# Fitting a minibinder to a charged surface

The target, a nucleotidyltransferase domain-containing protein from Bacteroidota, poses a problem of mixed chemistry. Its site combines an acid-rich helical surface with lysines and a loop bearing leucine, proline and tyrosine. A binder has to cover nonpolar atoms while leaving nearby charges with either water or a suitable partner.

Target sequence: MKETDLDAIAVVLKDETAVRQALIFGSRAKGNYRPGSDVDIVLKGENITSQITAHISFLLNDEGLLPYKFDVLNYYTIDNKDLIDHINRVGKIIYSV

Starting minibinder, 71 residues: NFDRIELARAMIALYKMYRNGIGISELSRRDRRLVKRLRRDPEAMRRYREFAREVERRRREMERRRRRRNQ

Backbone model:
């Protein structure tokens, strides 16, 4: 992922003040993905609603500025312990306020 | 003199103006100010042209992949 890609993601996230941190993690943690596959972003913060995650997902995916298909997750609604443990172990912080 | 995120925001706003056929008056006050700064800065405009070319190239690649899935 290029630096300009990370900058574009940051632009989207900065408009949602509820989002205080975002991490990317390997999409393989959710199962097998094909080459050129999705980027998984998990959001941390305060009062992250489903409307916020849907809006971020739309902006990242719909405009076609980035060459990835994004899955956007709210950390606090993940109910799979193995996924939570994976994120905590290998997640890379790409945005923090 | 742009910081890195301000430049990215300005470039994205300008690109979406032209792609979506909207005028500068439809932008927020912040984005309008940043786009005006971008247009007046020759180095930033050079960076924008590189950015826009790369975005268009990536969009064509994504369109090719989508067509193959639908065929």
């Amino acid at each position: 992922m290029k630096e300009t890609d990370l900058d574009a993601i940051a632009v989207v996230l900065k408009d949602e003040t509820a989002v205080r941190q975002a991490l990317i993690f390997g999409s393989r943690a959710k199962g097998n993905y094909r080459p050129g596959s999705d980027v998984d972003i998990v959001l941390k913060g305060e009062n992250i609603t489903s409307q916020i995650t849907a809006h971020i997902s739309f902006l990242l995916n719909d405009e076609g500025l980035l060459p990835y298909k994004f899955d956007v997750l709210n950390y606090y609604t993940i109910d799979n312990k193995d996924l939570i443990d994976h994120i905590n172990r290998v997640g890379k912080i790409i945005y923090s306020v | 003199n742009f910081d890195r995120i301000e430049l990215a925001r300005a470039m994205i706003a300008l690109y979406k103006m032209y792609r979506n056929g909207i005028g500068i008056s439809e932008l927020s006050r912040r984005d309008r100010r940043l786009v005006k700064r971008l247009r007046r800065d020759p180095e930033a405009m050079r960076r924008y042209r590189e950015f826009a070319r790369e975005v268009e190239r990536r969009r064509r690649e994504m369109e090719r992949r989508r067509r193959r899935r639908n065929q």

All structures and binding outcomes here are computed, and none has been tested by experiment. Each candidate is made from the running best and compared with it. Residues belong to the binder unless marked as the target's.

## The acidic helix and its flanks

Candidate 1. R30D/R58M: keep or toss, binding-wise?

Prediction: Toss; modelled binding worsens. In the starting design, R30 on helix 2 forms a salt bridge with target D15, while R58 on helix 3 pairs with target D5 and rests against target P67. The edits remove both positive charges, a plausible cost, although the candidate cannot be placed reliably on the target.

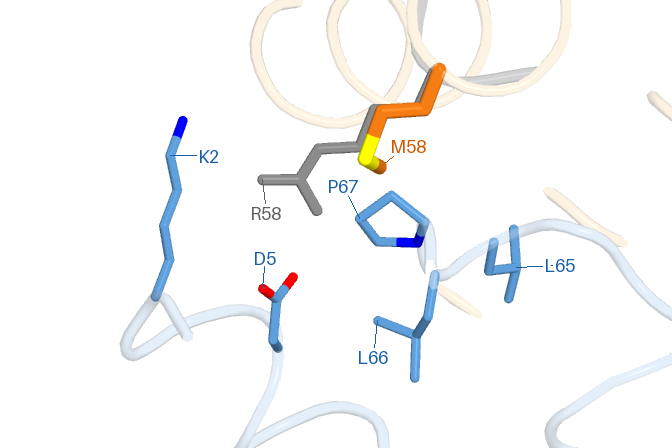
R58M overlaid on the earlier pose near target K2, D5 and P67, with the old side chain gray, the new one orange and target residues blue. Each close-up shows one of several predicted models, with close polar atoms joined by dashes; the text goes by what most predictions agree on, which may be fewer bonds.

Candidate 2. How would A8M/S25D change the binder's engagement with the target?

Prediction: It greatly strengthens modelled engagement, and this becomes the running best. On helix 1, A8 touched only target D7, whereas M8 lies across target T4, D7, A8 and V11. R4 gives up its packing against target E3. Loop position 25 has no stable contact before or after, so methionine's reach is the likelier explanation, though the edits are not tested separately.

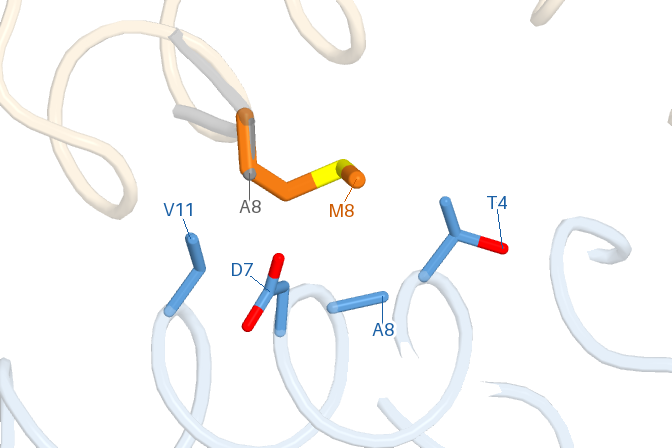
A8M beside target T4, D7, A8 and V11.

Candidate 3. With M8L/R9Y/I12N, is binding tightened or loosened?

Prediction: Much loosened, by the look of the model, which finds no dependable placement. Alongside M8 on helix 1, R9 touched target V11 and paired with target D15, while I12 covered target A8, V11 and L65. Leucine reshapes the first contact, tyrosine removes a charge, and asparagine offers a polar amide to a nonpolar patch. Any of these could contribute.

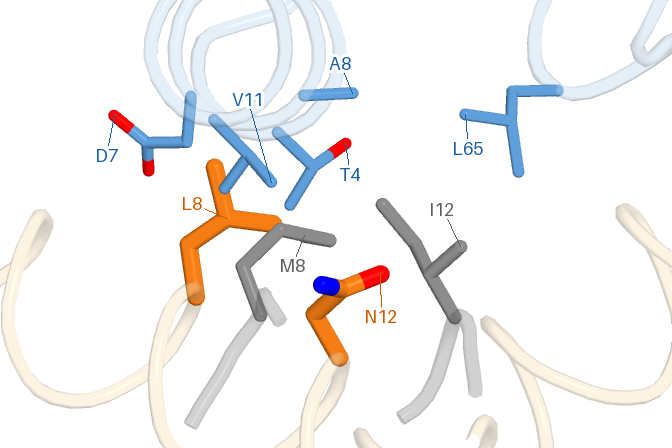
M8L and I12N with target T4, D7, A8, V11 and L65.

Candidate 4. Where does R9K/I12A land relative to the running best?

Prediction: Far below it, with an uncertain bound position. Lysine retains the charge that R9 offered target D15, but with different reach and hydrogen-bonding geometry. Alanine is probably too short to span target A8, V11 and L65 as I12 did.

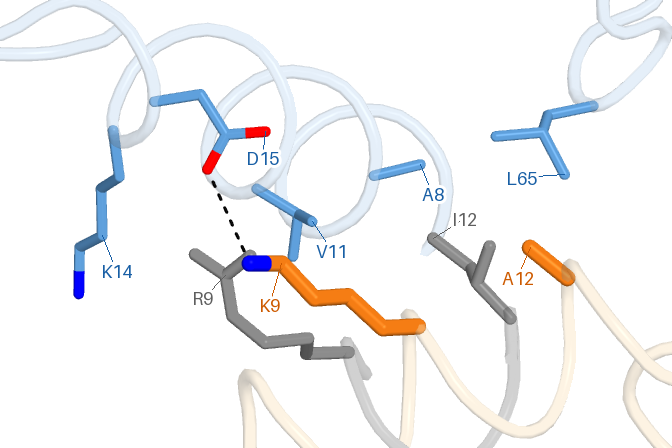
R9K and I12A near target A8, V11, D15 and L65.

## Where the target's helix meets its loop

Candidate 5. How does F51W/E54D alter the interaction between binder and target?

Prediction: The computed interaction is enhanced, and both helix 3 edits are carried forward. F51 had no lasting contact, but the larger W51 reaches target T4 and L65, plausibly linking the two halves of the site. D54 preserves the salt bridge to target K2. Elsewhere, R58 gains a hydrogen bond to target Y68 and I5 loses its packing on target D7, so the gain may have several sources.

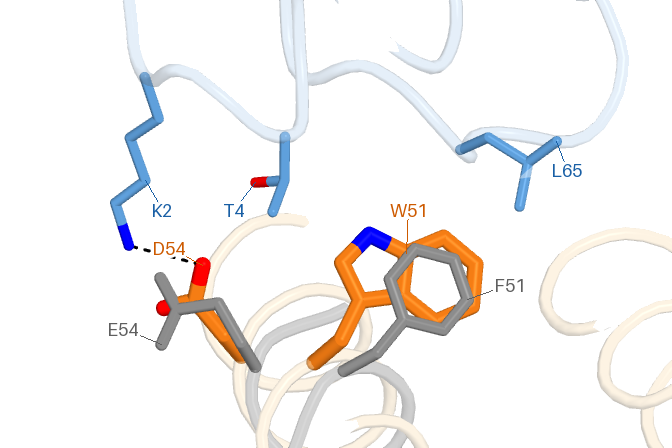
F51W and E54D with target K2, T4 and L65.

Candidate 6. Would the binder bind better or worse after M8L/Y15F?

Prediction: Far worse, going by the model, and no reliable complex emerges. Branched leucine may not follow the target helix as flexible M8 does. Y15, on helix 1, leaned on target L65, and phenylalanine keeps its ring but drops the hydroxyl. Both edits look conservative, and the contacts do not reveal which matters.

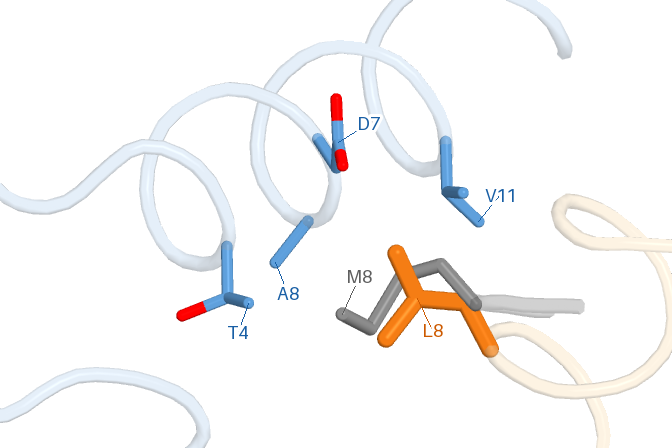
M8L against target T4, D7, A8 and V11.

Candidate 7. M8A/R9P/D54E: keep or toss?

Prediction: Toss; expected binding falls sharply and the placement is unresolved. Alanine lacks the reach of M8, while proline cannot replace R9's salt bridge to target D15 and may distort helix 1. Glutamate at 54 paired with target K2 earlier, making it the weakest suspect.

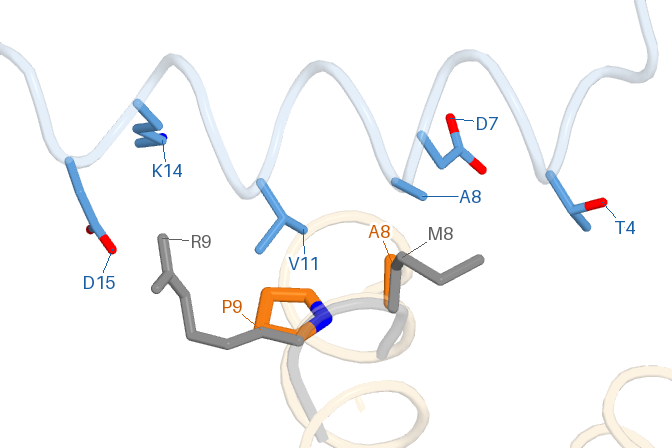
M8A and R9P overlaid on the earlier pose near target D7, V11 and D15.

Candidate 8. How would R9M/V55F change engagement?

Prediction: It weakens modelled engagement. M9 still touches target V11 but loses the salt bridge to target D15. On helix 3, V55 met only target L65, whereas F55 spreads over target G64, L65, L66 and P67. Meanwhile Y15 and W51 both lose target L65, suggesting that a bulky ring can gain contacts at its neighbours' expense.

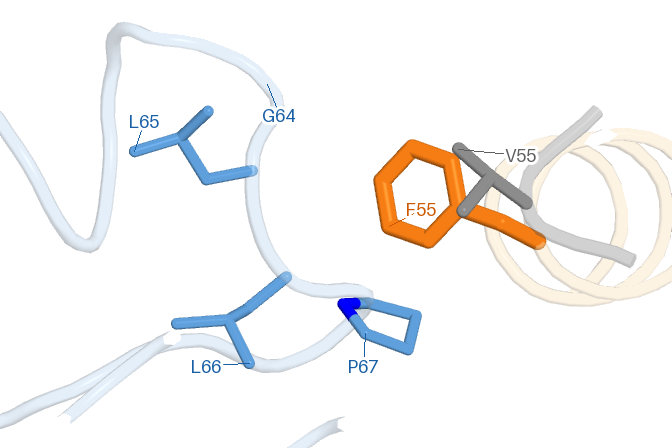
V55F along target G64, L65, L66 and P67.

Candidate 9. Does M8E/R9F/Y15Q tighten or loosen binding?

Prediction: It is expected to loosen it greatly, leaving no convincing bound arrangement. Glutamate would put a negative charge where M8 lay beside target D7. Phenylalanine cannot pair with target D15 as R9 did, and glutamine removes the ring that met target L65.

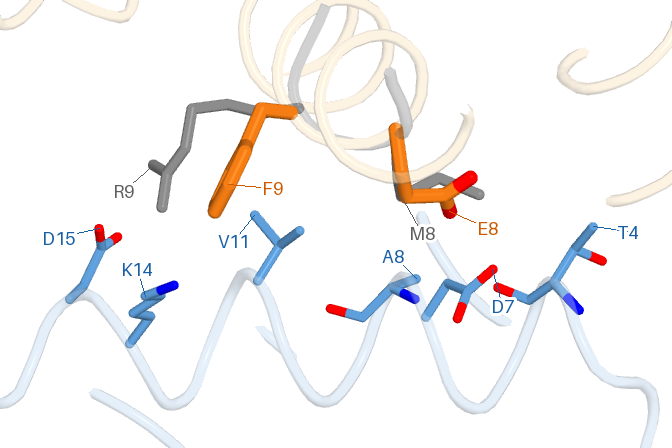
M8E and R9F near target T4, D7, V11 and D15.

Candidate 10. Where does M8A/W51F land relative to the running best?

Prediction: Far below it. Both positions return to their starting residues: A8 reaches only target D7, and F51 keeps target L65, so neither covers target T4. K16 gains contact with target L65 and a hydrogen bond to the backbone of target E63, apparently too little to make up for the smaller side chains.

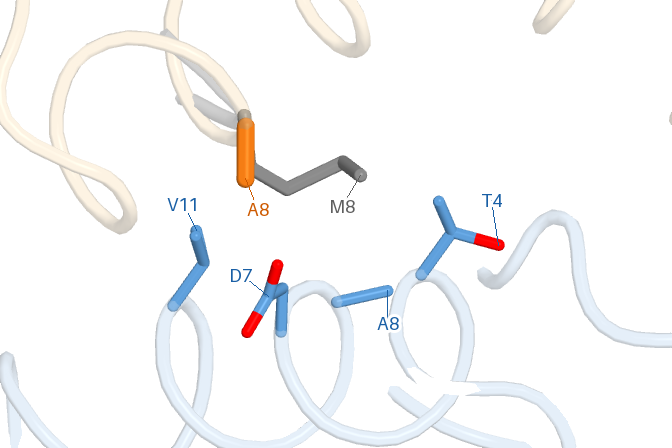
M8A beside target T4, D7, A8 and V11.

## The loop and the charged rim

Candidate 11. How does N20R/D54K/R59E alter the interaction?

Prediction: The computed interaction is greatly diminished, and its geometry is uncertain. N20 had no regular target partner, D54 paired with target K2, and R59 grazed target G64. The two charge reversals could set K54 against target K2 and E59 near target E63, so repulsion is a reasonable guess.

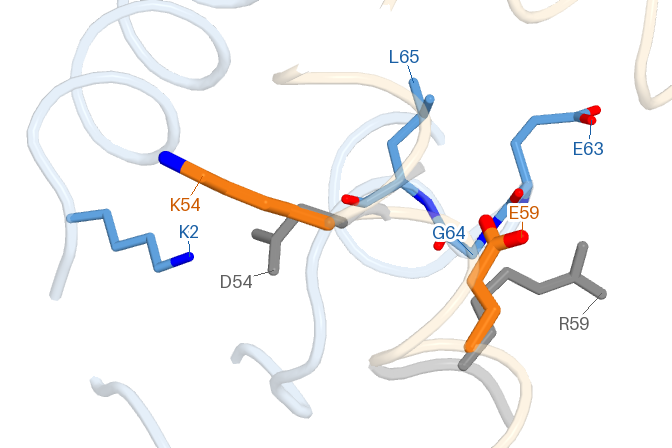
D54K and R59E overlaid on the earlier pose near target K2, E63 and G64.

Candidate 12. Would binding be better or worse after N20D/M62F/R66H?

Prediction: Better in the model, and all three edits join the running best. On helix 3, M62 touched target P67, while F62 meets both target P67 and Y68. Aromatic rings often sit well against proline and tyrosine, which may explain the gain. D20 makes no persistent contact and H66 only brushes target D38, but neither can be ruled out.

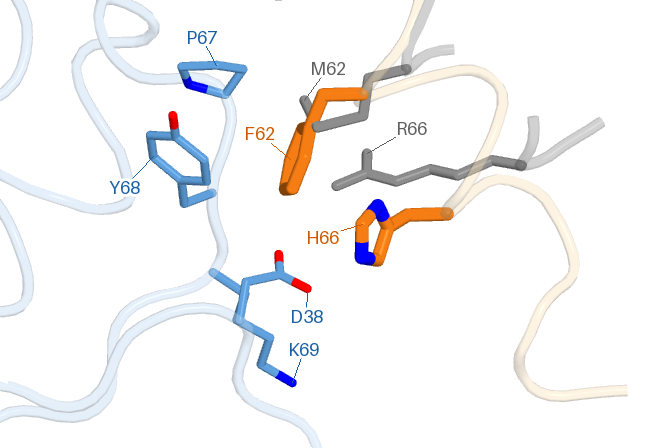
M62F and R66H with target D38, P67, Y68 and K69.

Candidate 13. R4Q/R59L: keep or toss?

Prediction: Toss; computed binding is far worse, with no trustworthy placement. R4, early in helix 1, formed salt bridges with target E3 and D7, which neutral glutamine cannot do. R59 rests on target G64 in the running best, and leucine may fail to reach it. Losing two positive charges probably also reduces attraction to this acidic site.

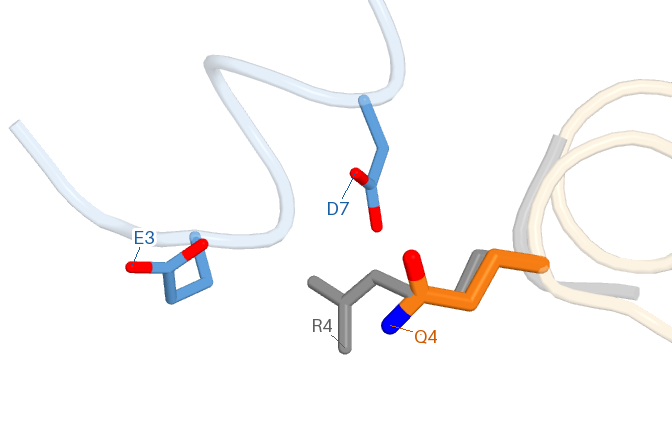
R4Q overlaid on the earlier pose beside target E3 and D7.

Candidate 14. How would M8R/D54E change engagement?

Prediction: It greatly weakens modelled engagement, and no clear pose results. Arginine might seem suited to an acidic helix, but M8 covers a patch that includes nonpolar target A8 and V11, where burying a charge is probably costly. The accompanying edit lengthens the partner of target K2 while preserving its charge.

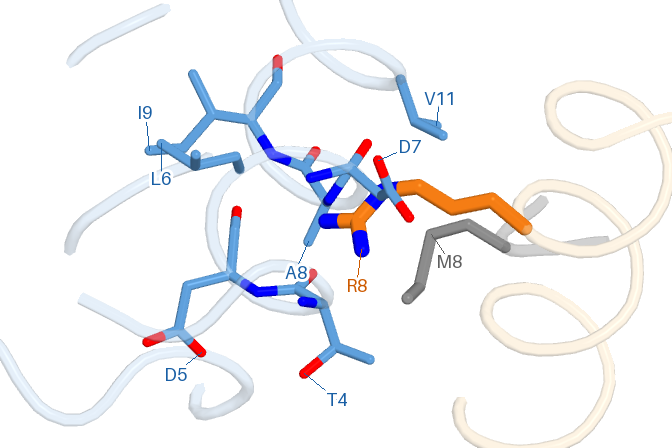
M8R overlaid on the earlier pose near target T4, D7, A8 and V11.

Candidate 15. With R4Y/R58A, is binding tightened or loosened?

Prediction: Markedly loosened in the model, which cannot seat the binder with confidence. Tyrosine forfeits R4's salt bridges to target E3 and D7. Alanine removes a side chain that paired with target D5, hydrogen-bonded to target Y68 and lay against target K2 and P67. Those contacts plausibly outweigh any repulsion between R58 and target K2.

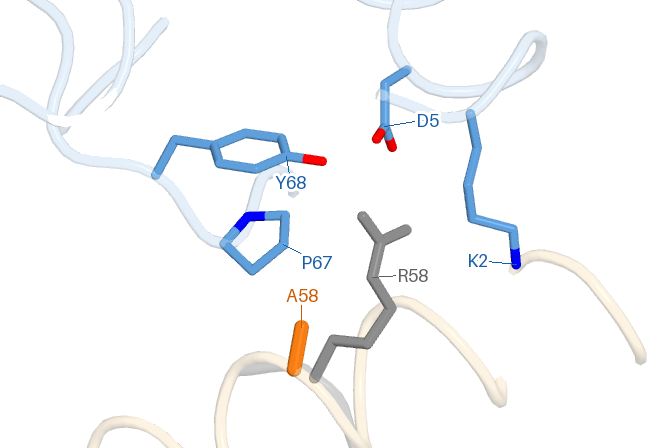
R58A overlaid on the earlier pose with target K2, D5, P67 and Y68.

## The nonpolar contacts and their borders

Candidate 16. Where does I5L/V55S land relative to the running best?

Prediction: Below it. I5 only skimmed the target helix, and L5 now settles against target D7 and A10. However, the small, polar S55 lets go of target L65, as does W51, and R59 loses target G64. The losses at the loop appear to exceed the gain at the helix.

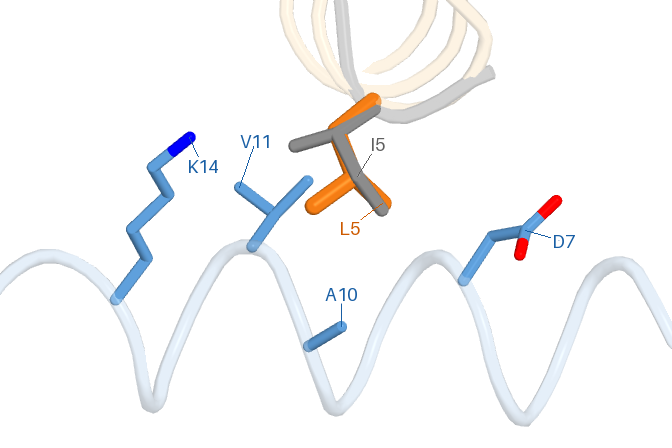
I5L near target D7, A10, V11 and K14.

Candidate 17. How does D54E/V55P/R59F alter the interaction?

Prediction: The modelled interaction is severely diminished, and the new contacts cannot be read reliably. The three original residues met target K2, L65 and G64, respectively. Proline lacks the backbone hydrogen that a helix uses for bonding and could disturb this whole stretch, while phenylalanine may fit poorly against the loop.

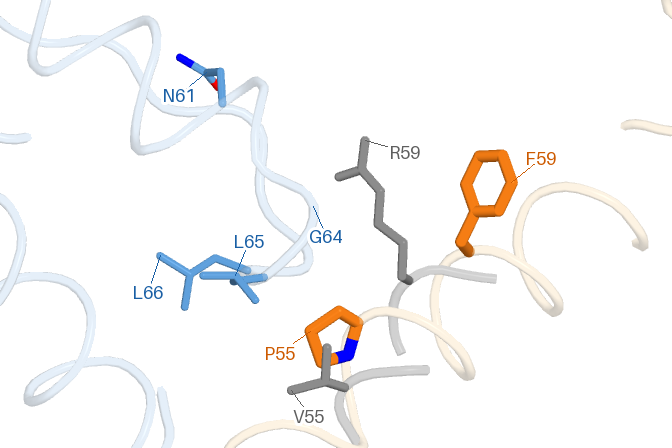
V55P and R59F overlaid on the earlier pose near target N61, G64 and L65.

Candidate 18. Would the binder bind better or worse after R4D/F62W?

Prediction: Far worse, according to the model. D4 replaces the salt bridges to target E3 and D7 with a like charge near the latter. W62 retains target P67 but loses target Y68, and R59 slips off target G64. Repulsion and a poorer ring fit may both contribute.

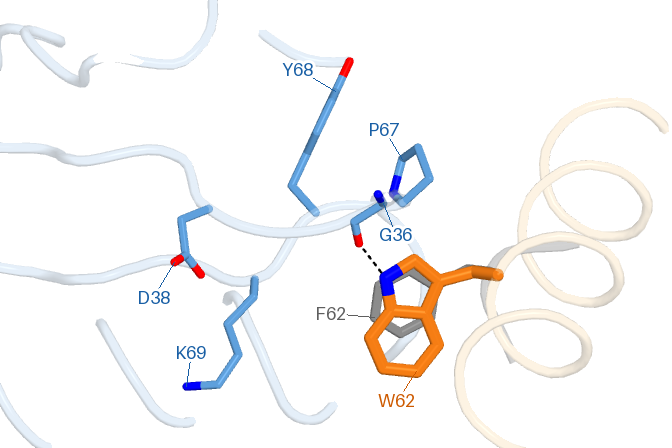
F62W with target D38, P67, Y68 and K69.

Candidate 19. I12E/F62K: keep or toss?

Prediction: Toss; expected binding drops steeply, with no well-defined complex. I12 covered target A8, V11 and L65, and F62 covered target P67 and Y68. Both replacements bring charges to largely nonpolar surfaces, which probably offer little in return for shedding water.

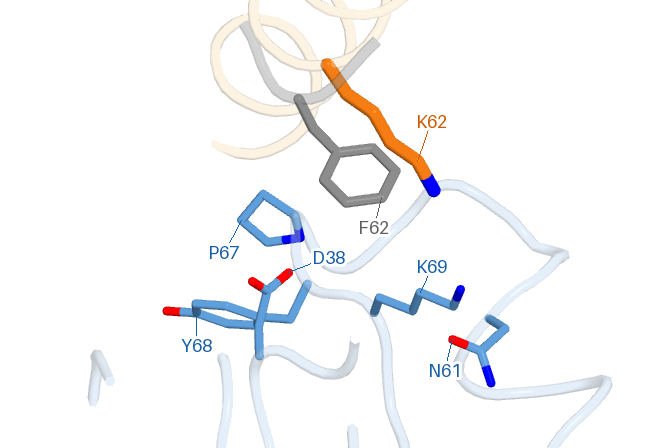
F62K overlaid on the earlier pose near target D38, P67, Y68 and K69.

## The whole interface

Candidate 12 is the overall best, with predicted binding far better than that of the starting design. It carries A8M/N20D/S25D/F51W/E54D/M62F/R66H.

Final sequence: NFDRIELMRAMIALYKMYRDGIGIDELSRRDRRLVKRLRRDPEAMRRYREWARDVERRRREFERRHRRRNQ

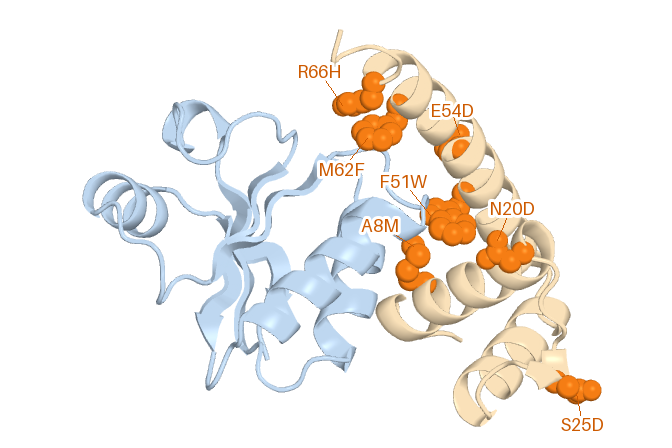
The final complex, with the target pale blue, the binder pale orange and side chains that differ from the start as orange spheres.

What does this target want from a binder? Every candidate combines edits, so preferences at single positions are inferences. The predictions favor a nonpolar contact surface running from the target's helix to its loop. Helix 1 supplies flexible methionine at 8 across target T4, D7, A8 and V11, with isoleucine at 12 and tyrosine at 15 reaching target L65. Helix 3 adds tryptophan at 51 for target T4 and L65, compact valine at 55 for target L65, and phenylalanine at 62 for target P67 and Y68.

Around this surface, the predictions favor matched charges: R4 for target E3 and D7, R9 for target D15, R58 for target D5, and an acid at 54 for target K2. K16 and R19 engage target E63, and R59 rests on target G64. The predictions disfavor charged, polar or very small residues at 8 and 12, lost or reversed charges at the rim, and proline within the contacting helices. Extra bulk appears useful where it reaches new surface without displacing existing contacts.